Biochemist: How does a small helical protein grip strands and loops where aromatic rings sit among amides, hydroxyls and exposed backbone? It has to cover greasy surface without stranding polar groups. Our target is an AA1-like domain-containing protein from Lasiodiplodia.

Target: MHTTSFLTFFGLAVGTLAAPAPQIPADQASDNILPMEVYNLWWTTKNAIHFFVMDRNTNTTATCEAADVQAQQRYDCDTNARFFFNDDNSVLDIEWTWGKDITGSGTVETPLEIWTCVNATAQFEAGCLAGPLDVPFKIVS

Starting binder, 75 residues: MNRPASLSEQAKVLSLAEQIGRFLAENGGGDGSELIKKVLEAAISIVDWALENDEEIDEVIEFFRSILEELKEQQ

Folding the sequences together gives this model.
Amino acid sequence: MHTTSFLTFFGLAVGTLAAPAPQIPADQASDNILPMEVYNLWWTTKNAIHFFVMDRNTNTTATCEAADVQAQQRYDCDTNARFFFNDDNSVLDIEWTWGKDITGSGTVETPLEIWTCVNATAQFEAGCLAGPLDVPFKIVS
Amino acid sequence: MNRPASLSEQAKVLSLAEQIGRFLAENGGGDGSELIKKVLEAAISIVDWALENDEEIDEVIEFFRSILEELKEQQ
């Protein structure tokens, strides 16, 4: 807090994860998978994409990026998750693997109305921002 | 050294700016989608200025984070 440069006024610790990974009683764990959260979606006109996927069941977050997203092509995130967009980029499909054996998946619509777009500047590509979105999930293996 | 913001840096700045704009719109009443867009554009301009003046983008990100925290504390 004492170090001052032009912009170093801060420390922010906001507990958006105030509850630990949503309580999953033993009987709920077999039947209920909490929706995952996709947030900080940023899609540039050079077709690069960035977003986070937060697994509410384990309180784990994956960072997902691709430099030139192709429809129906799967991309790996930095941990556990991978994703693809459908043919017209209106649906995001996410797959998550817990350990070696358990895989879940979910989809969420990404219609044009969720995106807020900004023009290119000297340092920023043109692109669109979206989120947060809830992604209903189910075990598939 | 002037460089473009990375994809992750852009996402972080825009997310914080969107949260600031949303907070202001919600506490001002009504649908504030135009306010949110204006805050996003302002944040981009600040980052462009900072990078042109050799400031670190992490400092800009922390500046926006502190603004958001201060707004939340005023509630």

Structural biologist: Every structure and binding effect here is computed, and none is measured. Mutations are always in the binder, and three-letter names mean target residues unless we say otherwise.

Biochemist: The first round changes leucine 7 to glutamine and lysine 72 to asparagine. The leucine, in helix 1, lies against Trp42, Ala48, His50 and Glu65; the lysine has no regular partner. Keep or toss?

Structural biologist: Toss; predicted binding worsens, and no reliable complex emerges. An amide may suit that largely nonpolar patch poorly.

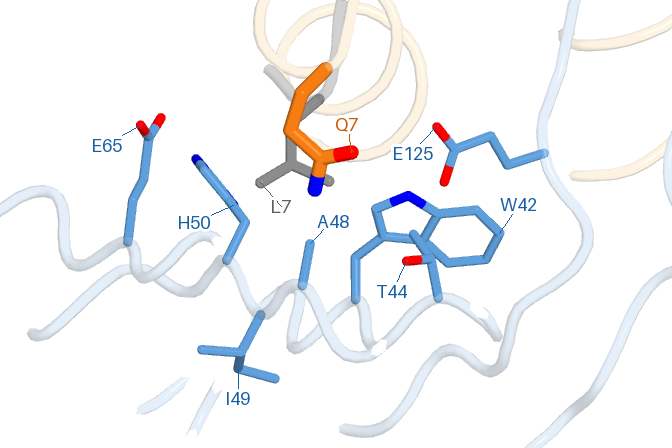
Leucine 7 to glutamine near Trp42, Ala48 and His50, with the old side chain gray, the new one orange and target residues blue. Dashes in these pictures mark polar contacts in a single prediction; the text goes by what most predictions agree on, which may be fewer bonds.

Biochemist: Aspartate 48, in helix 2, hydrogen-bonds to Thr121 and the Gln123 backbone, while glutamate 69 is free of the target. With aspartate 48 to tyrosine and glutamate 69 to glutamine, which way would binding move?

Structural biologist: Downward, the prediction says, with the binder's placement uncertain. A bulky ring probably cannot reproduce the short carboxylate's bonds to that loop.

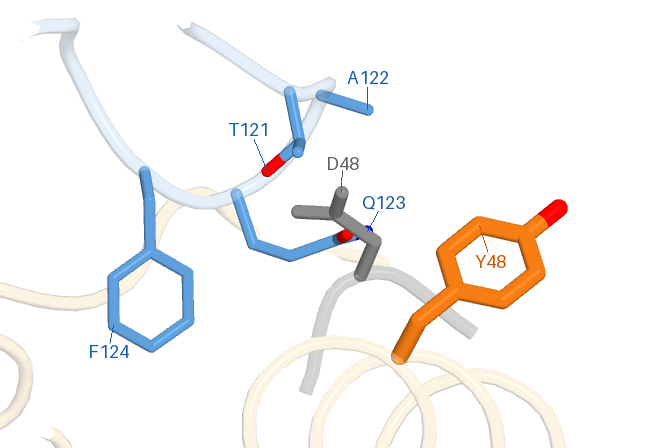
Aspartate 48 to tyrosine beside Thr121 and Gln123.

Biochemist: Serine 15 hydrogen-bonds to Asn40, and phenylalanine 63, in helix 3, touches the target's Leu7 and Phe10. Do serine 15 to glutamate and phenylalanine 63 to glutamine make a stronger partner?

Structural biologist: No, a roughly equivalent one in the model, so neither is retained. The binder shifts, the glutamate merely rests against Asn40, and the glutamine disengages. Both original interactions seem dispensable.

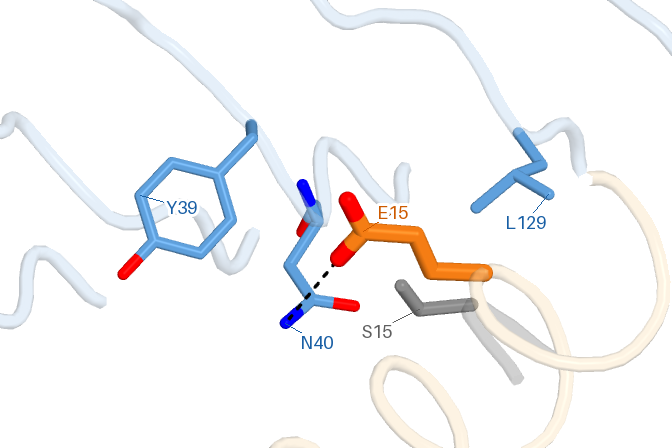
Serine 15 to glutamate near Asn40.

Biochemist: Are proline 4 to glutamine, alanine 5 to threonine and glutamine 10 to arginine harmful? In the opening loop, the proline grazes Gln123 and the alanine bonds to it backbone to backbone. Glutamine 10 hydrogen-bonds to Trp42 and lies against Phe124.

Structural biologist: Yes, likely very harmful, and no dependable arrangement is predicted. Arginine may fit badly between those rings, though the loop mutations could share the blame.

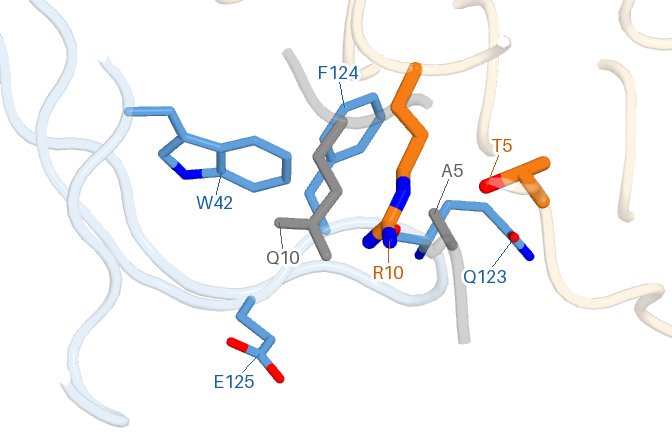
Glutamine 10 to arginine and alanine 5 to threonine near Trp42, Gln123 and Phe124.

Biochemist: Are leucine 7 to serine, arginine 65 to alanine and serine 66 to valine tolerated? Only the leucine engages the target, around Trp42 and His50.

Structural biologist: No, predicted affinity is lost, along with any trustworthy docking. Both polar replacements at 7 accompany losses, suggesting a need for hydrocarbon, though neither comes alone.

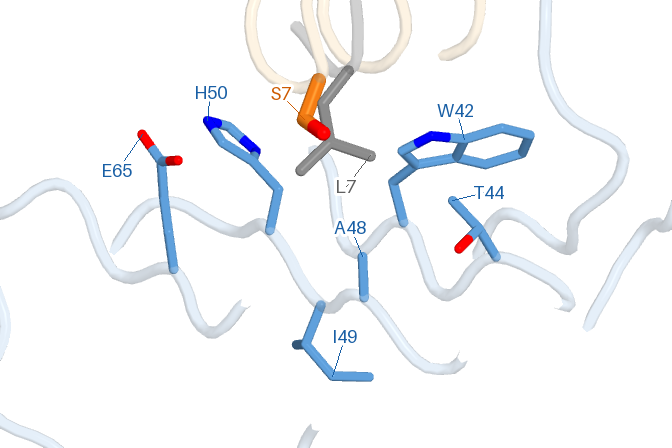
Leucine 7 to serine near Trp42, Ala48 and His50.

Biochemist: Now alanine 5 to leucine, lysine 37 to glutamine and alanine 43 to valine. Alanine 5 has its backbone bond to Gln123; in helix 2, the lysine brushes Cys117 and alanine 43 has no partner. Keep or toss?

Structural biologist: Keep all three; predicted binding improves greatly, making this the running best. The binder resettles, with leucine 5 covering Gln123 and Phe124, glutamine 37 hydrogen-bonding to the Cys117 backbone, and the valine out of contact. Glutamine 10 also gains a bond to the Glu125 backbone. Added burial and backbone bonding plausibly both help, but I cannot divide the credit.

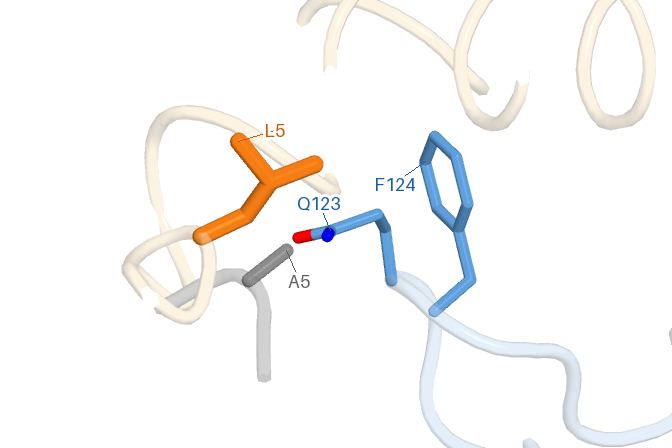
Alanine 5 to leucine beside Gln123 and Phe124.

Biochemist: Suppose that design acquires alanine 11 to serine, leucine 35 to valine and leucine 40 to lysine. The alanine nestles against Asn40, Trp42 and His50, leucine 35 makes no lasting contact, and leucine 40 covers Thr116, Val118 and Leu129. Where does binding go?

Structural biologist: Down, most likely. The serine hydrogen-bonds to His50 and the lysine to Thr116, while the valine stays uninvolved. Position 40 loses Val118 and Leu129, and I suspect the new bonds cannot repay that nonpolar contact.

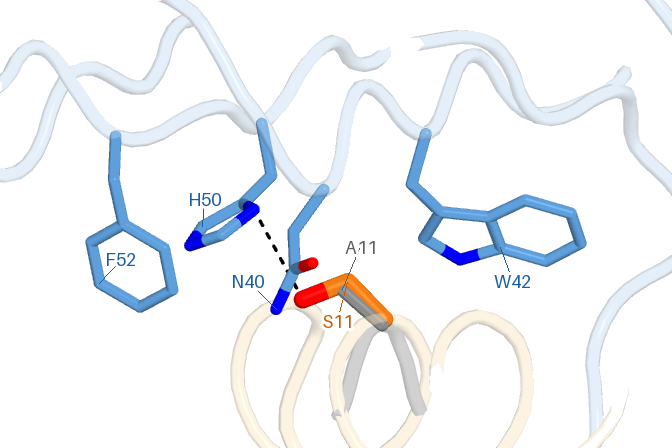
Alanine 11 to serine near Asn40, Trp42 and His50, with the old binder overlaid on the new pose.

Biochemist: Would serine 33 to aspartate, glutamine 37 to lysine and leucine 40 to lysine give a stronger partner? The serine is off the interface, the glutamine holds the Cys117 backbone, and the leucine covers its patch around Val118.

Structural biologist: No, a weaker one, as computed. Neither aspartate 33 nor lysine 37 engages the target. Lysine 40 bonds to Thr116 and reaches Val118, but misses Leu129, as does glutamate 18 after the binder moves. Losing the backbone bond and uncovering Leu129 may both cost something.

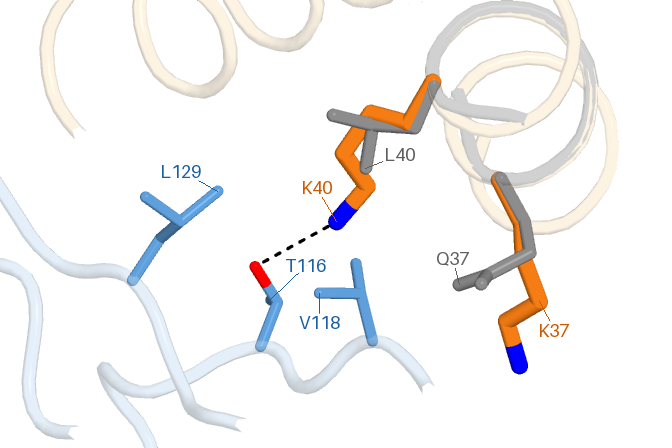
Leucine 40 to lysine and glutamine 37 to lysine near Thr116, Val118 and Leu129, with the old binder overlaid on the new pose.

Biochemist: Is there harm in leucine 5 to glutamine, alanine 11 to serine and isoleucine 44 to leucine? Leucine 5 meets Gln123 and Phe124, the alanine meets Asn40, Trp42 and His50, and the isoleucine, in helix 2, meets Val118, Thr121 and Phe124.

Structural biologist: No, they are predicted to be about neutral, and the running best stands. Glutamine 5 hydrogen-bonds to Gln123, the serine bonds to His50, and leucine 44 keeps the same neighbours. As the binder adjusts, aspartate 48 gains the Ala122 backbone while glutamine 10 loses that of Glu125. The trades may cancel.

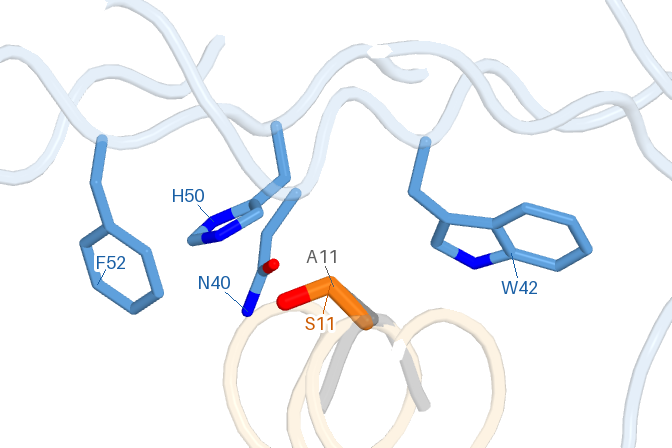
Alanine 11 to serine near Asn40 and His50, with the old binder overlaid on the new pose.

Biochemist: Does affinity survive leucine 5 to valine and leucine 14 to phenylalanine? The first touches Gln123 and Phe124; the second, in helix 1, sits among Trp42, Phe124 and Leu129.

Structural biologist: No, modelled affinity falls sharply. The valine keeps only Phe124, the phenylalanine additionally reaches Val118, and glutamine 10 loses its Glu125 bond. Perhaps the valine is too short, or the ring too bulky for that hollow.

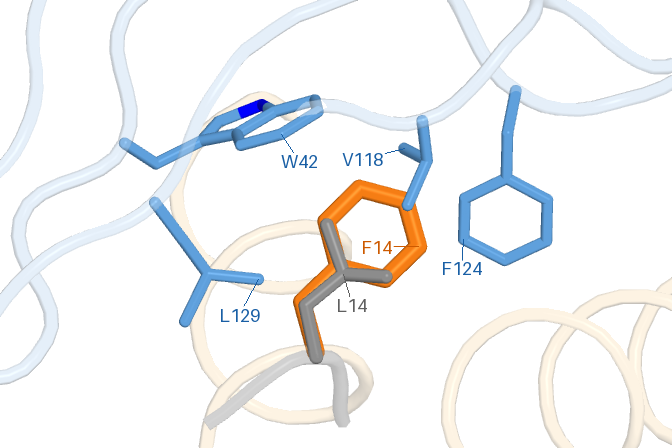
Leucine 14 to phenylalanine among Trp42, Val118, Phe124 and Leu129.

Biochemist: Next are glutamate 18 to aspartate and glutamine 37 to glutamate. The old residues lean on Leu129 and bond to the Cys117 backbone, respectively. Keep or toss?

Structural biologist: Toss; binding is predicted to weaken. The aspartate still touches Leu129, but glutamate 37 lets go. Glutamine can donate a hydrogen bond to a backbone carbonyl and a carboxylate cannot, which may explain it.

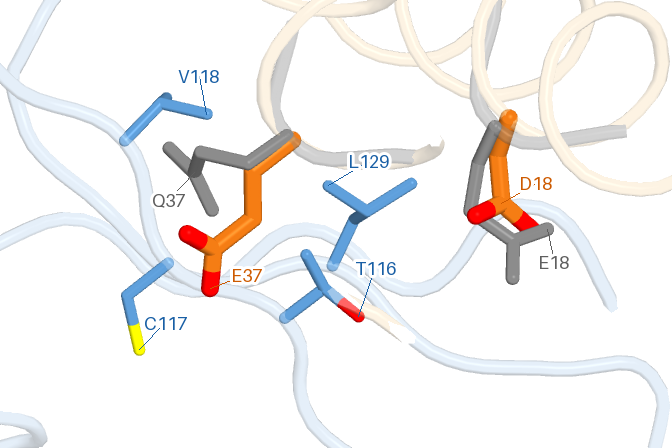
Glutamate 18 to aspartate and glutamine 37 to glutamate near Cys117 and Leu129.

Biochemist: Imagine leucine 5 to asparagine and glutamine 37 to isoleucine, replacing the residues that meet Gln123, Phe124 and the Cys117 backbone. Which direction then?

Structural biologist: Steeply downward, by prediction. The asparagine only skims Gln123, and the isoleucine, with no side-chain donor, finds no partner. The binder shifts, and glutamine 10 loses its Trp42 packing and Glu125 bond. Two anchors apparently loosen together.

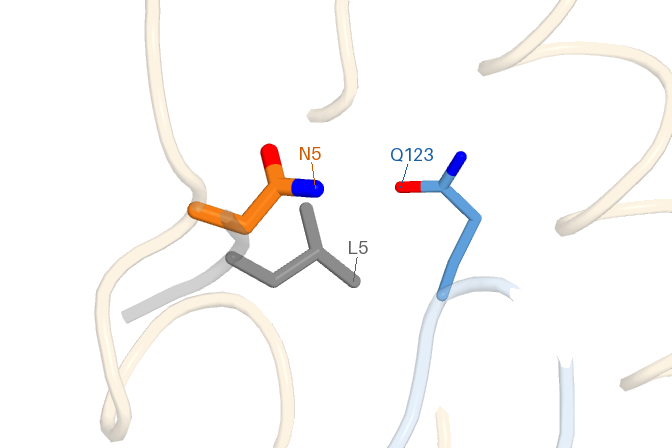
Leucine 5 to asparagine beside Gln123, with the old binder overlaid on the new pose.

Biochemist: Do leucine 14 to methionine and valine 47 to leucine make a stronger partner? Both old residues touch Phe124, the valine from helix 2, and the leucine also meets Trp42 and Leu129.

Structural biologist: No, a much weaker one in the model. The methionine adds Val118, but the binder moves, leucine 47 leaves Phe124, and the Glu125 bond disappears. As with phenylalanine at 14, extra reach accompanies a loss, hinting at little spare room.

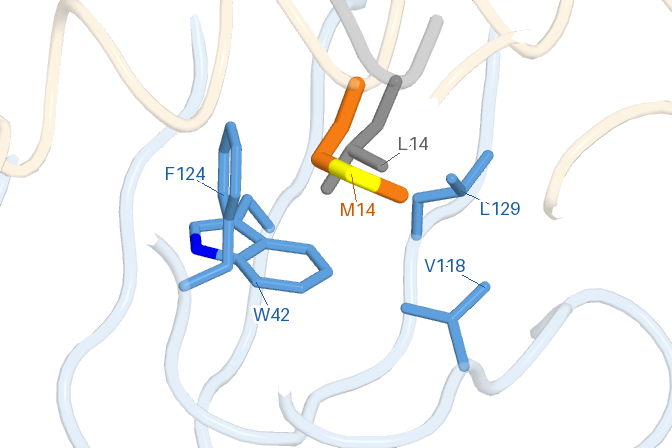
Leucine 14 to methionine among Trp42, Val118, Phe124 and Leu129.

Biochemist: Would glutamine 10 to methionine, alanine 11 to serine and glutamine 37 to asparagine do damage? Glutamine 10 bonds to Trp42 and the Glu125 backbone, the alanine adjoins Asn40, Trp42 and His50, and glutamine 37 bonds to Cys117.

Structural biologist: Yes, severe damage is predicted. The methionine fits against Trp42, Phe124 and Glu125 without hydrogen bonds, and the asparagine, seemingly too short, just grazes Thr116. The serine bonds to His50, as in the neutral round, so I suspect the glutamine losses more.

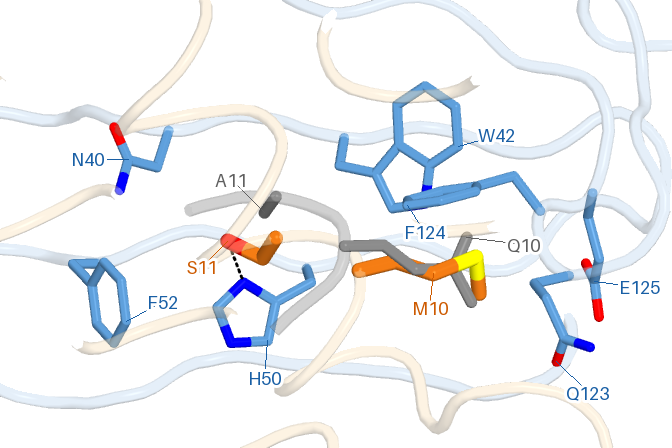
Glutamine 10 to methionine and alanine 11 to serine near Trp42, His50, Phe124 and Glu125.

Biochemist: Are leucine 5 to aspartate and glutamine 37 to glutamate tolerated, in place of the contacts with Gln123, Phe124 and Cys117?

Structural biologist: No, much of the predicted affinity goes. The aspartate detaches and the glutamate hardly reaches Thr116. The binder's Arg3 and Pro4 take up Gln123 and Phe124, but the Glu125 bond is lost. The drop exceeds that of the earlier round with glutamate 37, suggesting that a short acid at 5 adds its own penalty.

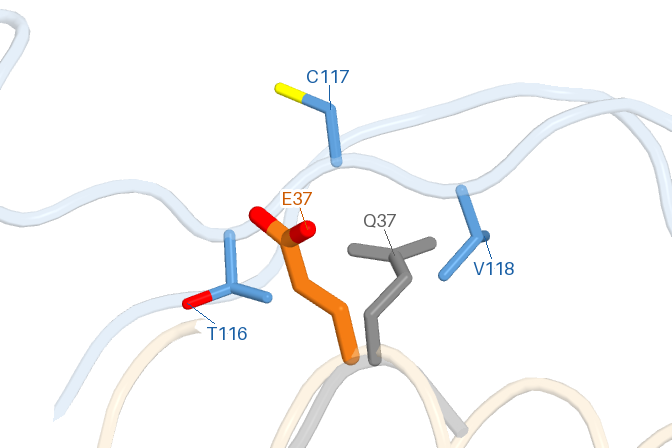
Glutamine 37 to glutamate near Thr116, Cys117 and Val118.

Biochemist: Take serine 8 to arginine and isoleucine 44 to lysine. The serine, in helix 1, lightly touches His50, Phe52 and Glu65; the isoleucine contacts Val118, Thr121 and Phe124. Keep or toss?

Structural biologist: Keep; predicted binding improves, and both enter the running best. The arginine lies against His50 and Phe52, as its flat, charged tip often does with rings. The lysine gives up Val118, retains Thr121 and Phe124, and hydrogen-bonds to the Asn119 backbone. Aspartate 48 also gains the Ala122 backbone. Long chains that pack while keeping a polar tip may suit both positions, though either mutation could dominate.

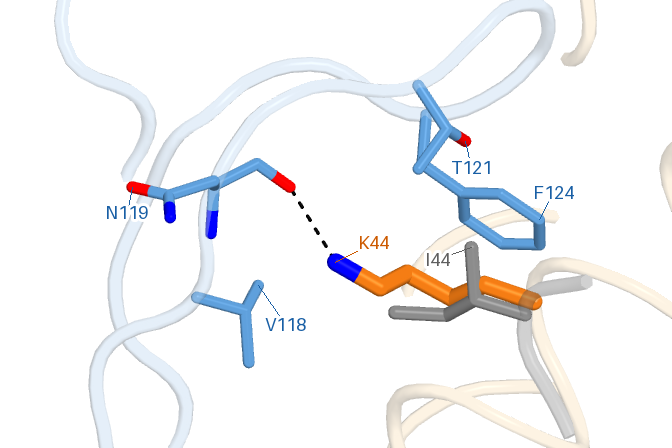
Isoleucine 44 to lysine near Val118, Asn119, Thr121 and Phe124.

Biochemist: Which design is best overall?

Structural biologist: That one, carrying the binder's new Leu5, Arg8, Gln37, Val43 and Lys44. Its interface is confidently modelled, and it is predicted to bind far better than the start.

Final binder: MNRPLSLREQAKVLSLAEQIGRFLAENGGGDGSELIQKVLEAVKSIVDWALENDEEIDEVIEFFRSILEELKEQQ

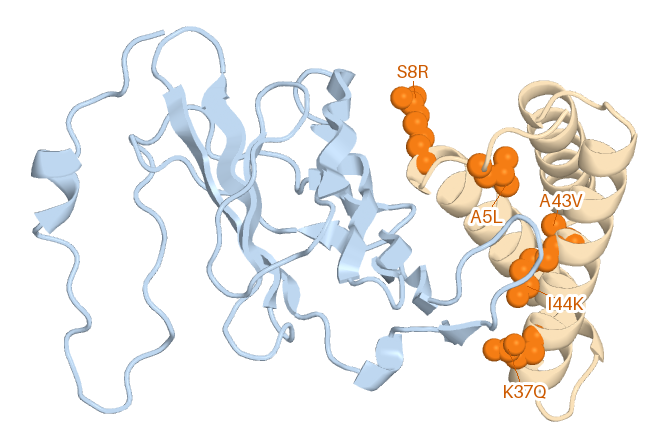
The whole final complex, target pale blue and binder pale orange, with side chains that differ from the start as orange spheres.

Biochemist: So what does this target want?

Structural biologist: The predictions favor a closely fitted nonpolar centre: binder leucines at 5 and 14 and valine 47 around Phe124, leucine 7 by Ala48, and leucine 40 over Val118 and Leu129. Position 11 stays small, and glutamine appears workable at 5.

Around that centre, they favor hydrogen bonds to the target's backbone: glutamine 10 to Glu125, glutamine 37 to Cys117, lysine 44 to Asn119, and aspartate 48 to Ala122 and Gln123. Arginine 8 covers His50 and Phe52.

They disfavor polar residues at 7, shorter side chains in place of leucine 5, lysine at 40, tyrosine at 48, enlarging 14 or 47, and replacing either glutamine. Since the mutations come in groups, each single-position preference remains an inference.